# Designing a minibinder for a putative N-acetylmannosamine-6-phosphate 2-epimerase

Target, from Bacillota: MTSKQETVLNQIKNGLIVSCQAREGWAMRGSDIMAAFAKAAEEGGAVGIRANGEEDIRAISRKVKLPIIGICKIWDQDKRVFITPDFESAKKVIEAGASIVALDGTKRERPNGETLTSIIQGIHKNYPDILVMADISTFEEGVYASDCGADIVSTTLCGYTPQTSHINGFSYELVEQLVRHLAKPIIAEGRIHTKEEALKILELGCHSIVVGTAITRPEIITSWYVEELKKGKASPTA

Starting binder: DLEELEEELEELFEEYFENIKEYVDFVDGDMGEKFNKAFEDFREAAKEFKEEKGFDPEDFKKLFEKYLEEFLAILFELEN

Modelled complex:
């Protein structure tokens, strides 16, 4: 591990990473808006940012001094892997300013004969100071991705693969297994909605926590209040 | 029992779709179209599967998992 890689890992340890992402058509779409969210997160004490795509990463990098976990989502109906599916997509986000590149860490087939191992080896060879984070759904995928050379294992895809589709909400059990059995840093991400949940998960021994929707999706947060208020048909006196 | 399993799987899939349908009605652009297309394709494939032969749990599982993977990828993108 290089001294720059160690510096980045130490910077994010025990801290909150805020995911700043908006899809085309969402109210918050725009690289200037993502950079504003990242600045607000920095002011709030976040230790890192997760972001999608060259434009957002570049805008965030100009606005904050935090390490950036970069992904490159490539949505294609015929592909099974869409989070940084190949070396070229990893290259784009690294060169835009990411200190960590996150990618799909599952066994699902990647395009053009590339493998998880070949992509990770290519990143480490061409960008030796960059950390590679594997987004996985199961403990077995965490072991696999670590064996392929991932520097960090993250729970991001748990609940979003056929073998985990039965899991409702965040899986504390997955984090416990990963922390107990892997020597790599574990980052907990996905379906973390409250500060109480975030603390409980950190106490399981993961390295860092990533929160997205509960911080950077005000349209979704608004809907939580709206849905809760529908339960009150009569005005309470208090 | 194979008939009971088939019914439970179909109900689970329909409930899963209905639970996220309101997101789809909210979503515009490519993802909403891809979601609706994947659902229609599954429904057509399931009808053909039933009409051609009796229920085979292993073959139905493969069909279900193919479309479930597509749904989960769409759901991930909408939520993350």
């Amino acid at each position: 591990m290089t001294s720059k890689q160690e510096t980045v890992l130490n910077q994010i340890k025990n801290g909150l990473i805020v995911s700043c992402q908006a899809r085309e058509g969402w109210a918050m779409r725009g690289s200037d808006i993502m950079a504003a969210f990242a600045k607000a997160a920095e002011e709030g004490g976040a230790v890192g940012i997760r972001a999608n795509g060259e434009e957002d990463i570049r805008a965030i990098s100009r606005k904050v001094k935090l390490p950036i976990i970069g992904i490159c989502k490539i949505w294609d109906q015929d592909k099974r892997v869409f989070i940084t599916p190949d070396f070229e997509s990893a290259k784009k986000v690294i060169e835009a300013g990411a200190s960590i590149v996150a990618l799909d860490g599952t066994k699902r087939e990647r395009p053009n004969g590339e493998t998880l191992t070949s992509i990770i080896q290519g990143i480490h060879k061409n960008y030796p100071d960059i950390l590679v984070m594997a987004d996985i759904s199961t403990f077995e995928e965490g072991v696999y991705a670590s064996d392929c050379g991932a520097d960090i294992v993250s729970t991001t895809l748990c609940g979003y693969t056929p073998q985990t589709s039965h899991i409702n909400g965040f899986s504390y059990e997955l984090v416990e297994q990963l922390v107990r059995h892997l020597a790599k840093p574990i980052i907990a991400e996905g379906r973390i909605h409250t500060k109480e949940e975030a603390l409980k998960i950190l106490e399981l021994g993961c390295h860092s926590i990533v929160v997205g929707t509960a911080i950077t999706r005000p349209e979704i947060i608004t809907s939580w209040y709206v849905e809760e208020l529908k339960k009150g048909k009569a005005s309470p006196t208090a | 029992d194979l008939e009971e399993l088939e019914e439970e799987l179909e109900e689970l899939f329909e409930e899963y779709f209905e639970n996220i349908k309101e997101y789809v009605d909210f979503v515009d652009g490519d993802m909403g179209e891809k979601f609706n297309k994947a659902f229609e394709d599954f429904r057509e494939a399931a009808k053909e599967f039933k009409e051609e032969k009796g229920f085979d749990p292993e073959d139905f599982k493969k069909l279900f998992e193919k479309y479930l993977e597509e749904f989960l990828a769409i759901l991930f993108e909408l939520e993350n």

All structures and binding changes here are computed predictions, not laboratory measurements.

## Step 1

Which binds more tightly, the starting binder or a variant with Met31 to Leu, Glu65 to Asp and Leu78 to Val?

The variant, by prediction, so it becomes the working design. In helix 3, Asp65 settles against target Pro162, and Val78 gains a backbone hydrogen bond to target Arg217. In helix 2, Leu31 keeps target Arg23 but loses Trp75. The new contacts may outweigh that loss, though no substitution can be credited alone.

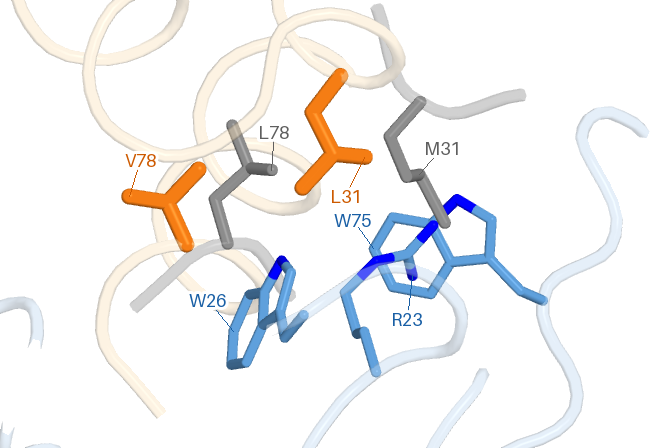
Met31 to Leu and Leu78 to Val near target Arg23, Trp26 and Trp75, with old side chains gray, new ones orange and target residues blue. Here and below, any dashes link polar atoms that lie close in one sampled model; some don't hold up in repeat predictions, and the text doesn't count them.

## Step 2

Do Leu72 to Ile, Ala73 to Gly and Phe76 to Asn leave binding better or worse?

Far worse, by prediction, with no reliable placement on the target. In helix 3, Leu72 had covered target Tyr160, Thr161, Pro162 and Ser165, while Phe76 met Phe82, Ile83, Thr156, Leu157 and Tyr160. Polar asparagine probably suits that largely hydrophobic patch poorly, and glycine may loosen the helix.

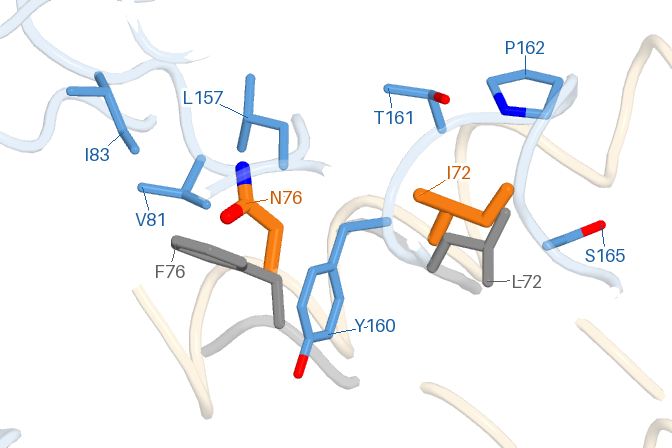
Leu72 to Ile and Phe76 to Asn near target Ile83, Leu157, Tyr160 and Pro162.

## Step 3

Would Asp65 to Leu, Ile74 to Arg and Phe76 to Val be preferred over the working design?

No, predicted binding is far weaker. Leu65 still meets target Pro162, but small Val76 reaches only Phe82 and Tyr160. Arg74 keeps target Trp75 while bringing positive charge near Arg23, a likely repulsion.

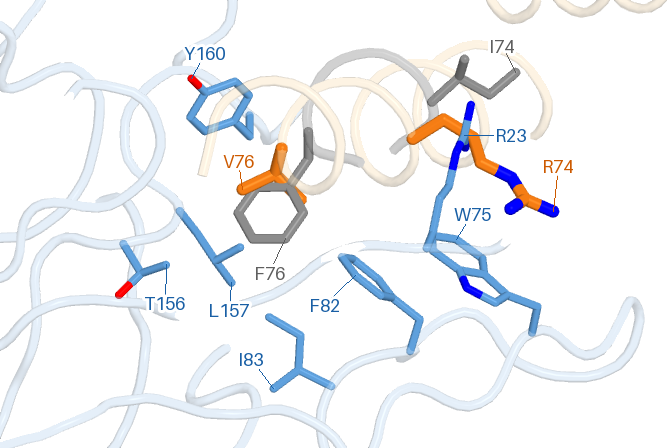
Phe76 to Val and Ile74 to Arg near target Arg23, Trp75, Phe82 and Tyr160.

## Step 4

Does the binder gain or lose affinity with Leu31 to Lys, Glu70 to Ile and Glu79 to Asp?

It is predicted to lose a great deal. Lys31 sets like charge beside target Arg23, whose salt bridge with binder Asp28 disappears. Near the binder's end, the shorter Asp79 hydrogen-bonds to target His193 and Thr213 but loses the bridge to Arg191. Both electrostatic changes plausibly hurt.

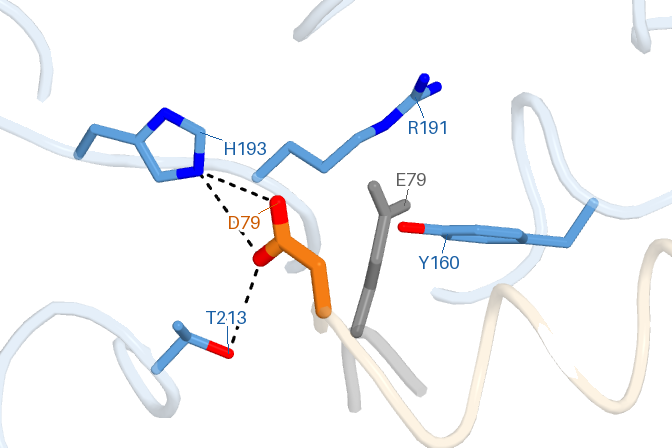
Glu79 to Asp near target Tyr160, Arg191, His193 and Thr213.

## Step 5

Do Asp1 to Ser, Gly29 to Pro and Glu69 to Asp give a stronger binder, a weaker one or no change?

Essentially no predicted change, so the working design stays. Binder positions 1 and 29 lie off the interface. In helix 3, Asp69 loses the salt bridge to target Arg80 but keeps the one to Arg108, which may suffice here.

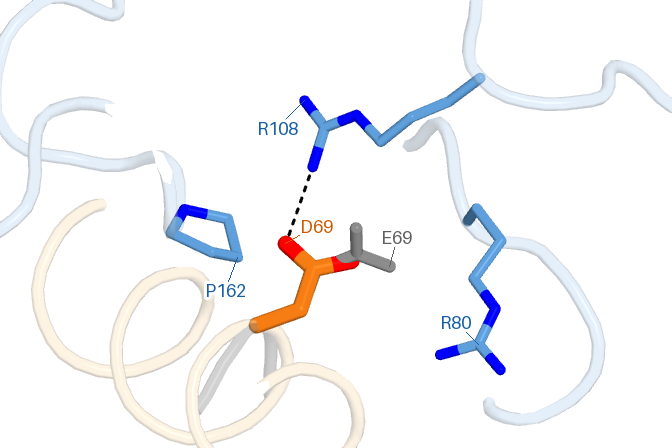
Glu69 to Asp near target Arg80, Arg108 and Pro162.

## Step 6

Which binds more tightly, the working design or a variant with Val27 to Ile, Leu75 to Ile and Glu77 to Met?

The variant is predicted to, and it becomes the working design. Ile27, in helix 1, and Ile75 keep their respective target partners, Ile220 and Tyr160. Met77 gives up salt bridges to target Arg23 and Lys73 and lies against Lys73, Trp75 and Phe82. A flexible nonpolar chain may suit these aromatic rings better than a charge does.

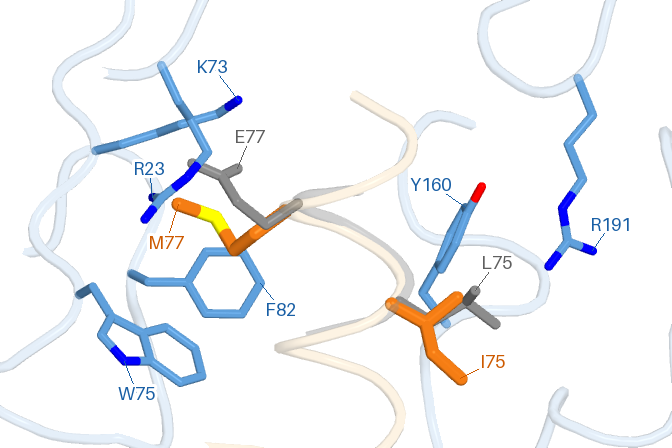
Glu77 to Met and Leu75 to Ile near target Lys73, Trp75, Phe82 and Tyr160.

## Step 7

Is binding better or worse after Leu31 to Val, Lys34 to Ile and Phe76 to Tyr?

Much worse, as modelled. In helix 2, Val31 only grazes target Arg23, and Ile34 loses Trp75. Tyr76 keeps most of phenylalanine's partners but also reaches target Lys73 and Trp75, while binder Met77 loses Lys73 and Phe82. The added hydroxyl may crowd the site.

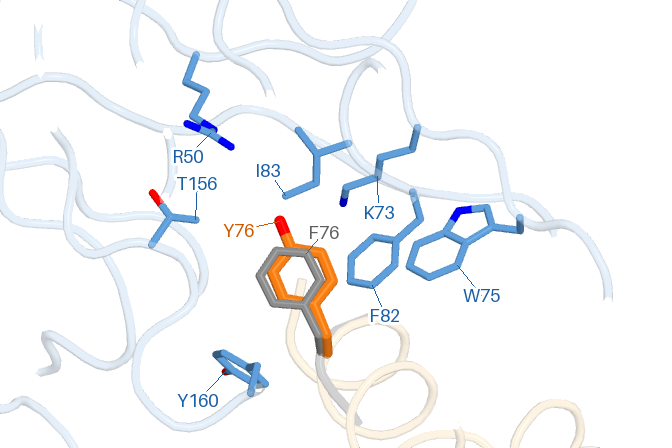
Phe76 to Tyr near target Lys73, Trp75, Phe82 and Tyr160.

## Step 8

Would Glu69 to Gln, Leu72 to Ala and Glu79 to Thr engage the target better?

No, the working design is strongly favored by the prediction. Neutral Gln69 forms no salt bridges to target Arg80 or Arg108, and little Ala72 retains only Tyr160. Thr79 loses the hydrogen bonds to target Tyr160 and Thr213. The binder shifts, perhaps because several anchors weaken together.

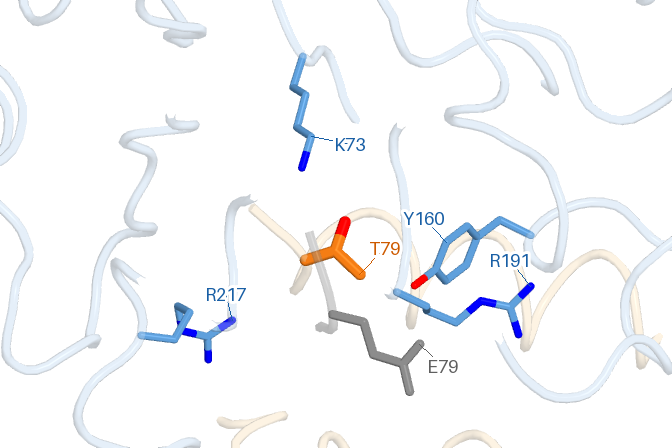
Glu79 to Thr near target Lys73, Tyr160 and Arg191.

## Step 9

Is affinity gained or lost with Glu70 to Lys, Leu72 to Asn and Met77 to Ile?

Predicted affinity falls sharply. Asn72 hydrogen-bonds to the backbone of target Thr161 but leaves Pro162 and Ser165. Branched Ile77 keeps only target Trp75, which Lys70 merely brushes. A new hydrogen bond apparently cannot replace the lost packing.

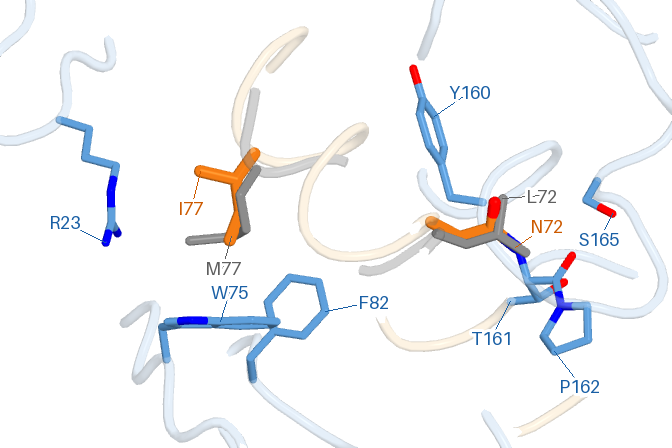
Leu72 to Asn and Met77 to Ile near target Trp75, Phe82, Thr161 and Pro162.

## Step 10

Stronger, weaker or unchanged: where do Leu68 to Phe, Phe76 to Ser, Glu79 to Val and Asn80 to Gln belong?

Far weaker, by prediction. Phe68 still meets target Pro162, but Ser76 abandons the hydrophobic patch, and Val79 loses its hydrogen bond to Tyr160. The binder shifts, and terminal Gln80 bonds to target Ser19, Gln21 and Thr213, evidently without compensating.

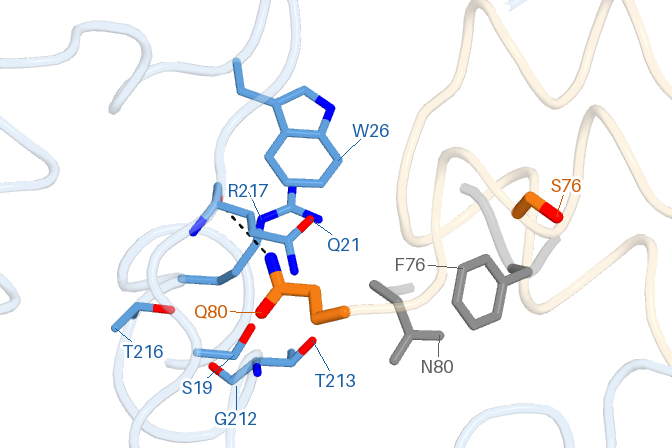
Asn80 to Gln and Phe76 to Ser with target Ser19, Gln21 and Thr213.

## Step 11

Which binds more tightly, the working design or a variant with Phe26 to Pro, Leu68 to Gln, Phe76 to Leu and Asn80 to Lys?

The working design, by a wide predicted margin. Leu76 loses target Ile83, Thr156 and Leu157, suggesting that hydrophobicity alone is insufficient. Gln68 trades packing on target Pro162 for a hydrogen bond to Ser165, and Lys80 trades its hydrogen bonds for a salt bridge to Glu189. Pro26 may also distort helix 1.

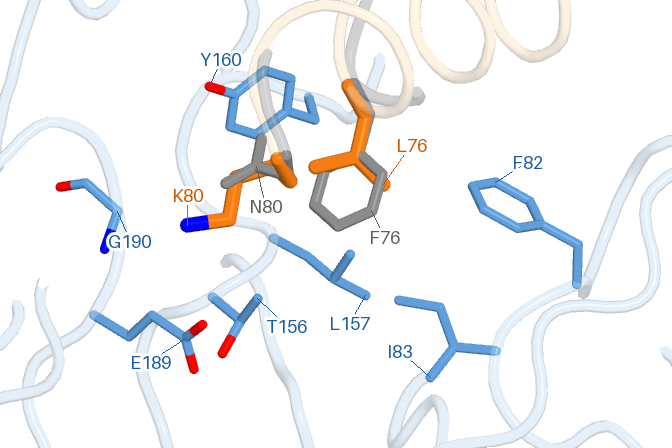
Phe76 to Leu and Asn80 to Lys near target Phe82, Tyr160 and Glu189.

## Step 12

Do Glu8 to Lys, Phe60 to Met and Glu69 to Asp leave binding better or worse?

Worse, by prediction. Asp69 again bridges to target Arg108 but not Arg80, a change tolerated in step 5. Binder positions 8 and 60 have no steady target contact, so the contacts do not explain the difference.

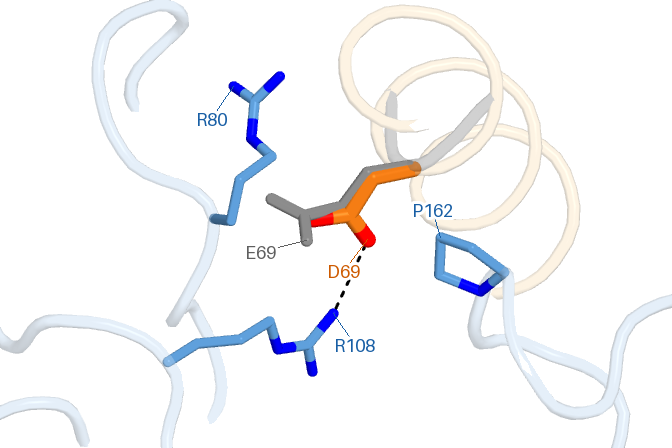
Glu69 to Asp beside target Arg80, Arg108 and Pro162.

## Step 13

Would Asp30 to Pro, Glu69 to Gln, Glu70 to Asp and Ala73 to Met be preferred?

No, modelled binding is far weaker. Gln69 loses its salt bridges, although Asp70 picks up target Arg80, and Pro30 leaves Arg23. Bulky Met73 extends to target Arg108 and Leu157 while binder Phe76 loses Phe82, which suggests crowding.

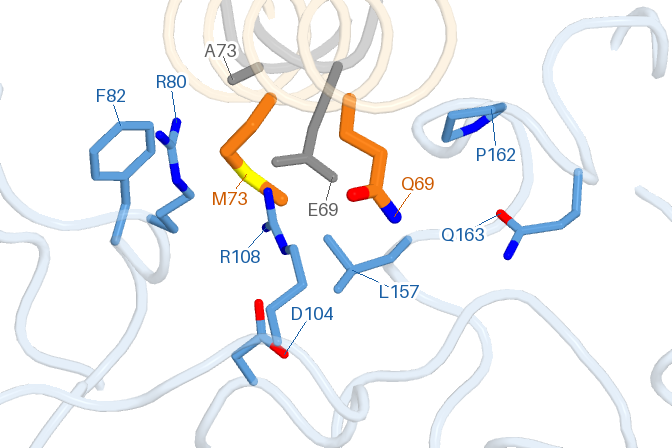
Glu69 to Gln and Ala73 to Met near target Arg80, Phe82, Arg108 and Leu157.

## Step 14

Does affinity rise or fall with Asp65 to Glu, Leu68 to Met, Phe76 to Met and Glu79 to Tyr?

It is predicted to fall steeply, and no dependable bound arrangement emerges. Losing Phe76's ring and Glu79's carboxylate, both partners of target Tyr160, is a plausible cause, but there are no trustworthy new contacts to inspect.

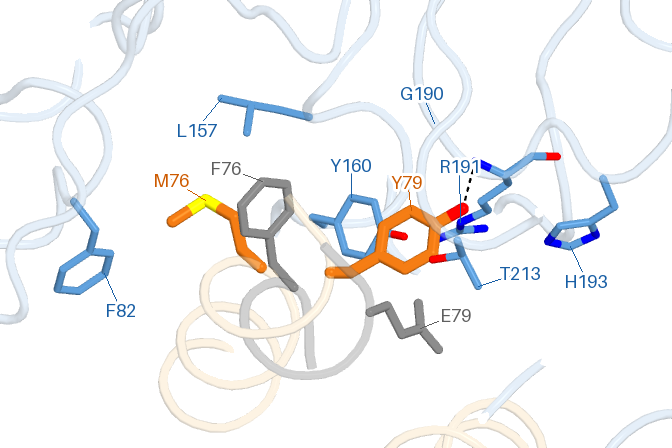
Phe76 to Met and Glu79 to Tyr near target Phe82, Tyr160 and Arg191.

## Step 15

Do Leu68 to Asp, Glu69 to Val and Glu79 to Gln make a stronger, weaker or equivalent binder?

A much weaker one, as computed. Asp68 only skims target Pro162, and Val69 cannot pair with Arg80 or Arg108. Gln79 keeps the hydrogen bond to target Tyr160 but loses Thr213. Removing acids near the target's arginines probably contributes.

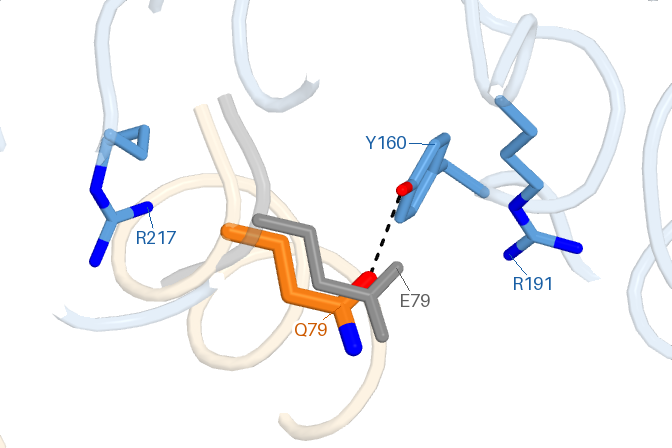
Glu79 to Gln near target Tyr160, Arg191 and Arg217.

## Step 16

Which binds more tightly, the working design or a variant with Tyr16 to Lys, Phe26 to Arg, Glu33 to Lys and Glu70 to Lys?

The variant, by prediction, and it becomes the working design. Lys16 and Arg26 in helix 1 and Lys33 in helix 2 make no steady target contact, while Lys70 just brushes target Gln77. The contacts do not explain the gain, though it suggests Lys70 was not the main problem in step 9.

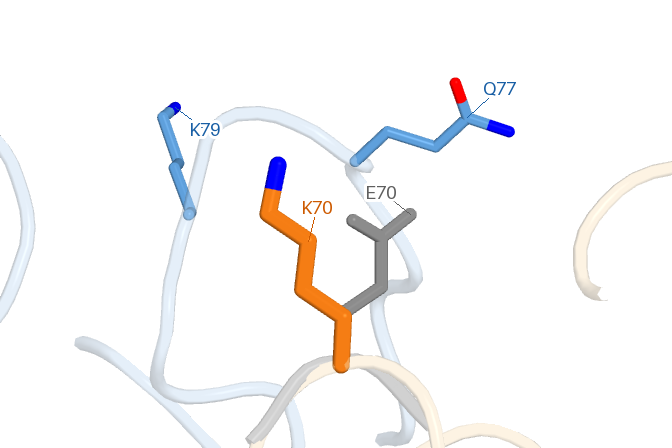
Glu70 to Lys near target Gln77 and Lys79.

## Step 17

Is binding better or worse with Leu72 to Phe, Ile75 to Thr, Glu79 to Arg and Asn80 to His?

Far worse, by prediction, despite added contacts: Phe72 reaches target Gly159, Thr75 rests on Tyr160, and His80 bonds to Gln21. Arg79 loses the hydrogen bond to target Tyr160 and brings like charge near Arg191, a likely penalty. Binder Ile27 also loses target Ile220.

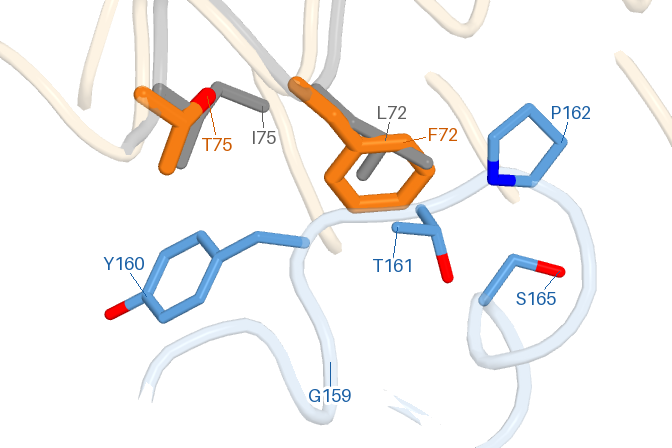
Leu72 to Phe and Ile75 to Thr near target Gly159, Tyr160 and Pro162.

## What the target wants

The best design comes from step 16, carries the substitutions of steps 1, 6 and 16, and is predicted to bind far better than the start.

Final binder: DLEELEEELEELFEEKFENIKEYVDRIDGDLGKKFNKAFEDFREAAKEFKEEKGFDPEDFKKLFDKYLEKFLAIIFMVEN

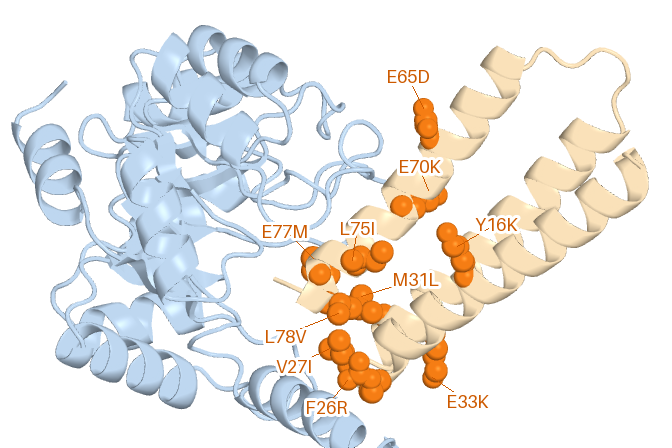
The final complex, with the target pale blue, the binder pale orange and side chains that differ from the start as orange spheres.

The predictions favor a hydrophobic face on binder helix 3: Phe76 against target Phe82, Ile83, Leu157 and Tyr160, Leu72 along Tyr160 to Pro162, and Leu68 on Pro162. Small Ala73 and flexible Met77 meet target Trp75 and Phe82. Every variant replacing Phe76 or Leu72 fares far worse, though always alongside other substitutions.

Around this face, they favor acids opposite arginines: binder Glu69 for target Arg80 and Arg108, and Asp28 and Asp30 for Arg23. Binder Glu79 and Asn80 supply hydrogen bonds to target Tyr160, Thr213 and Lys73.

They disfavor new positive charge near target Arg23 or Arg191, a neutral residue at binder position 69, bulk at 73, and trading central hydrophobic packing for polar contacts.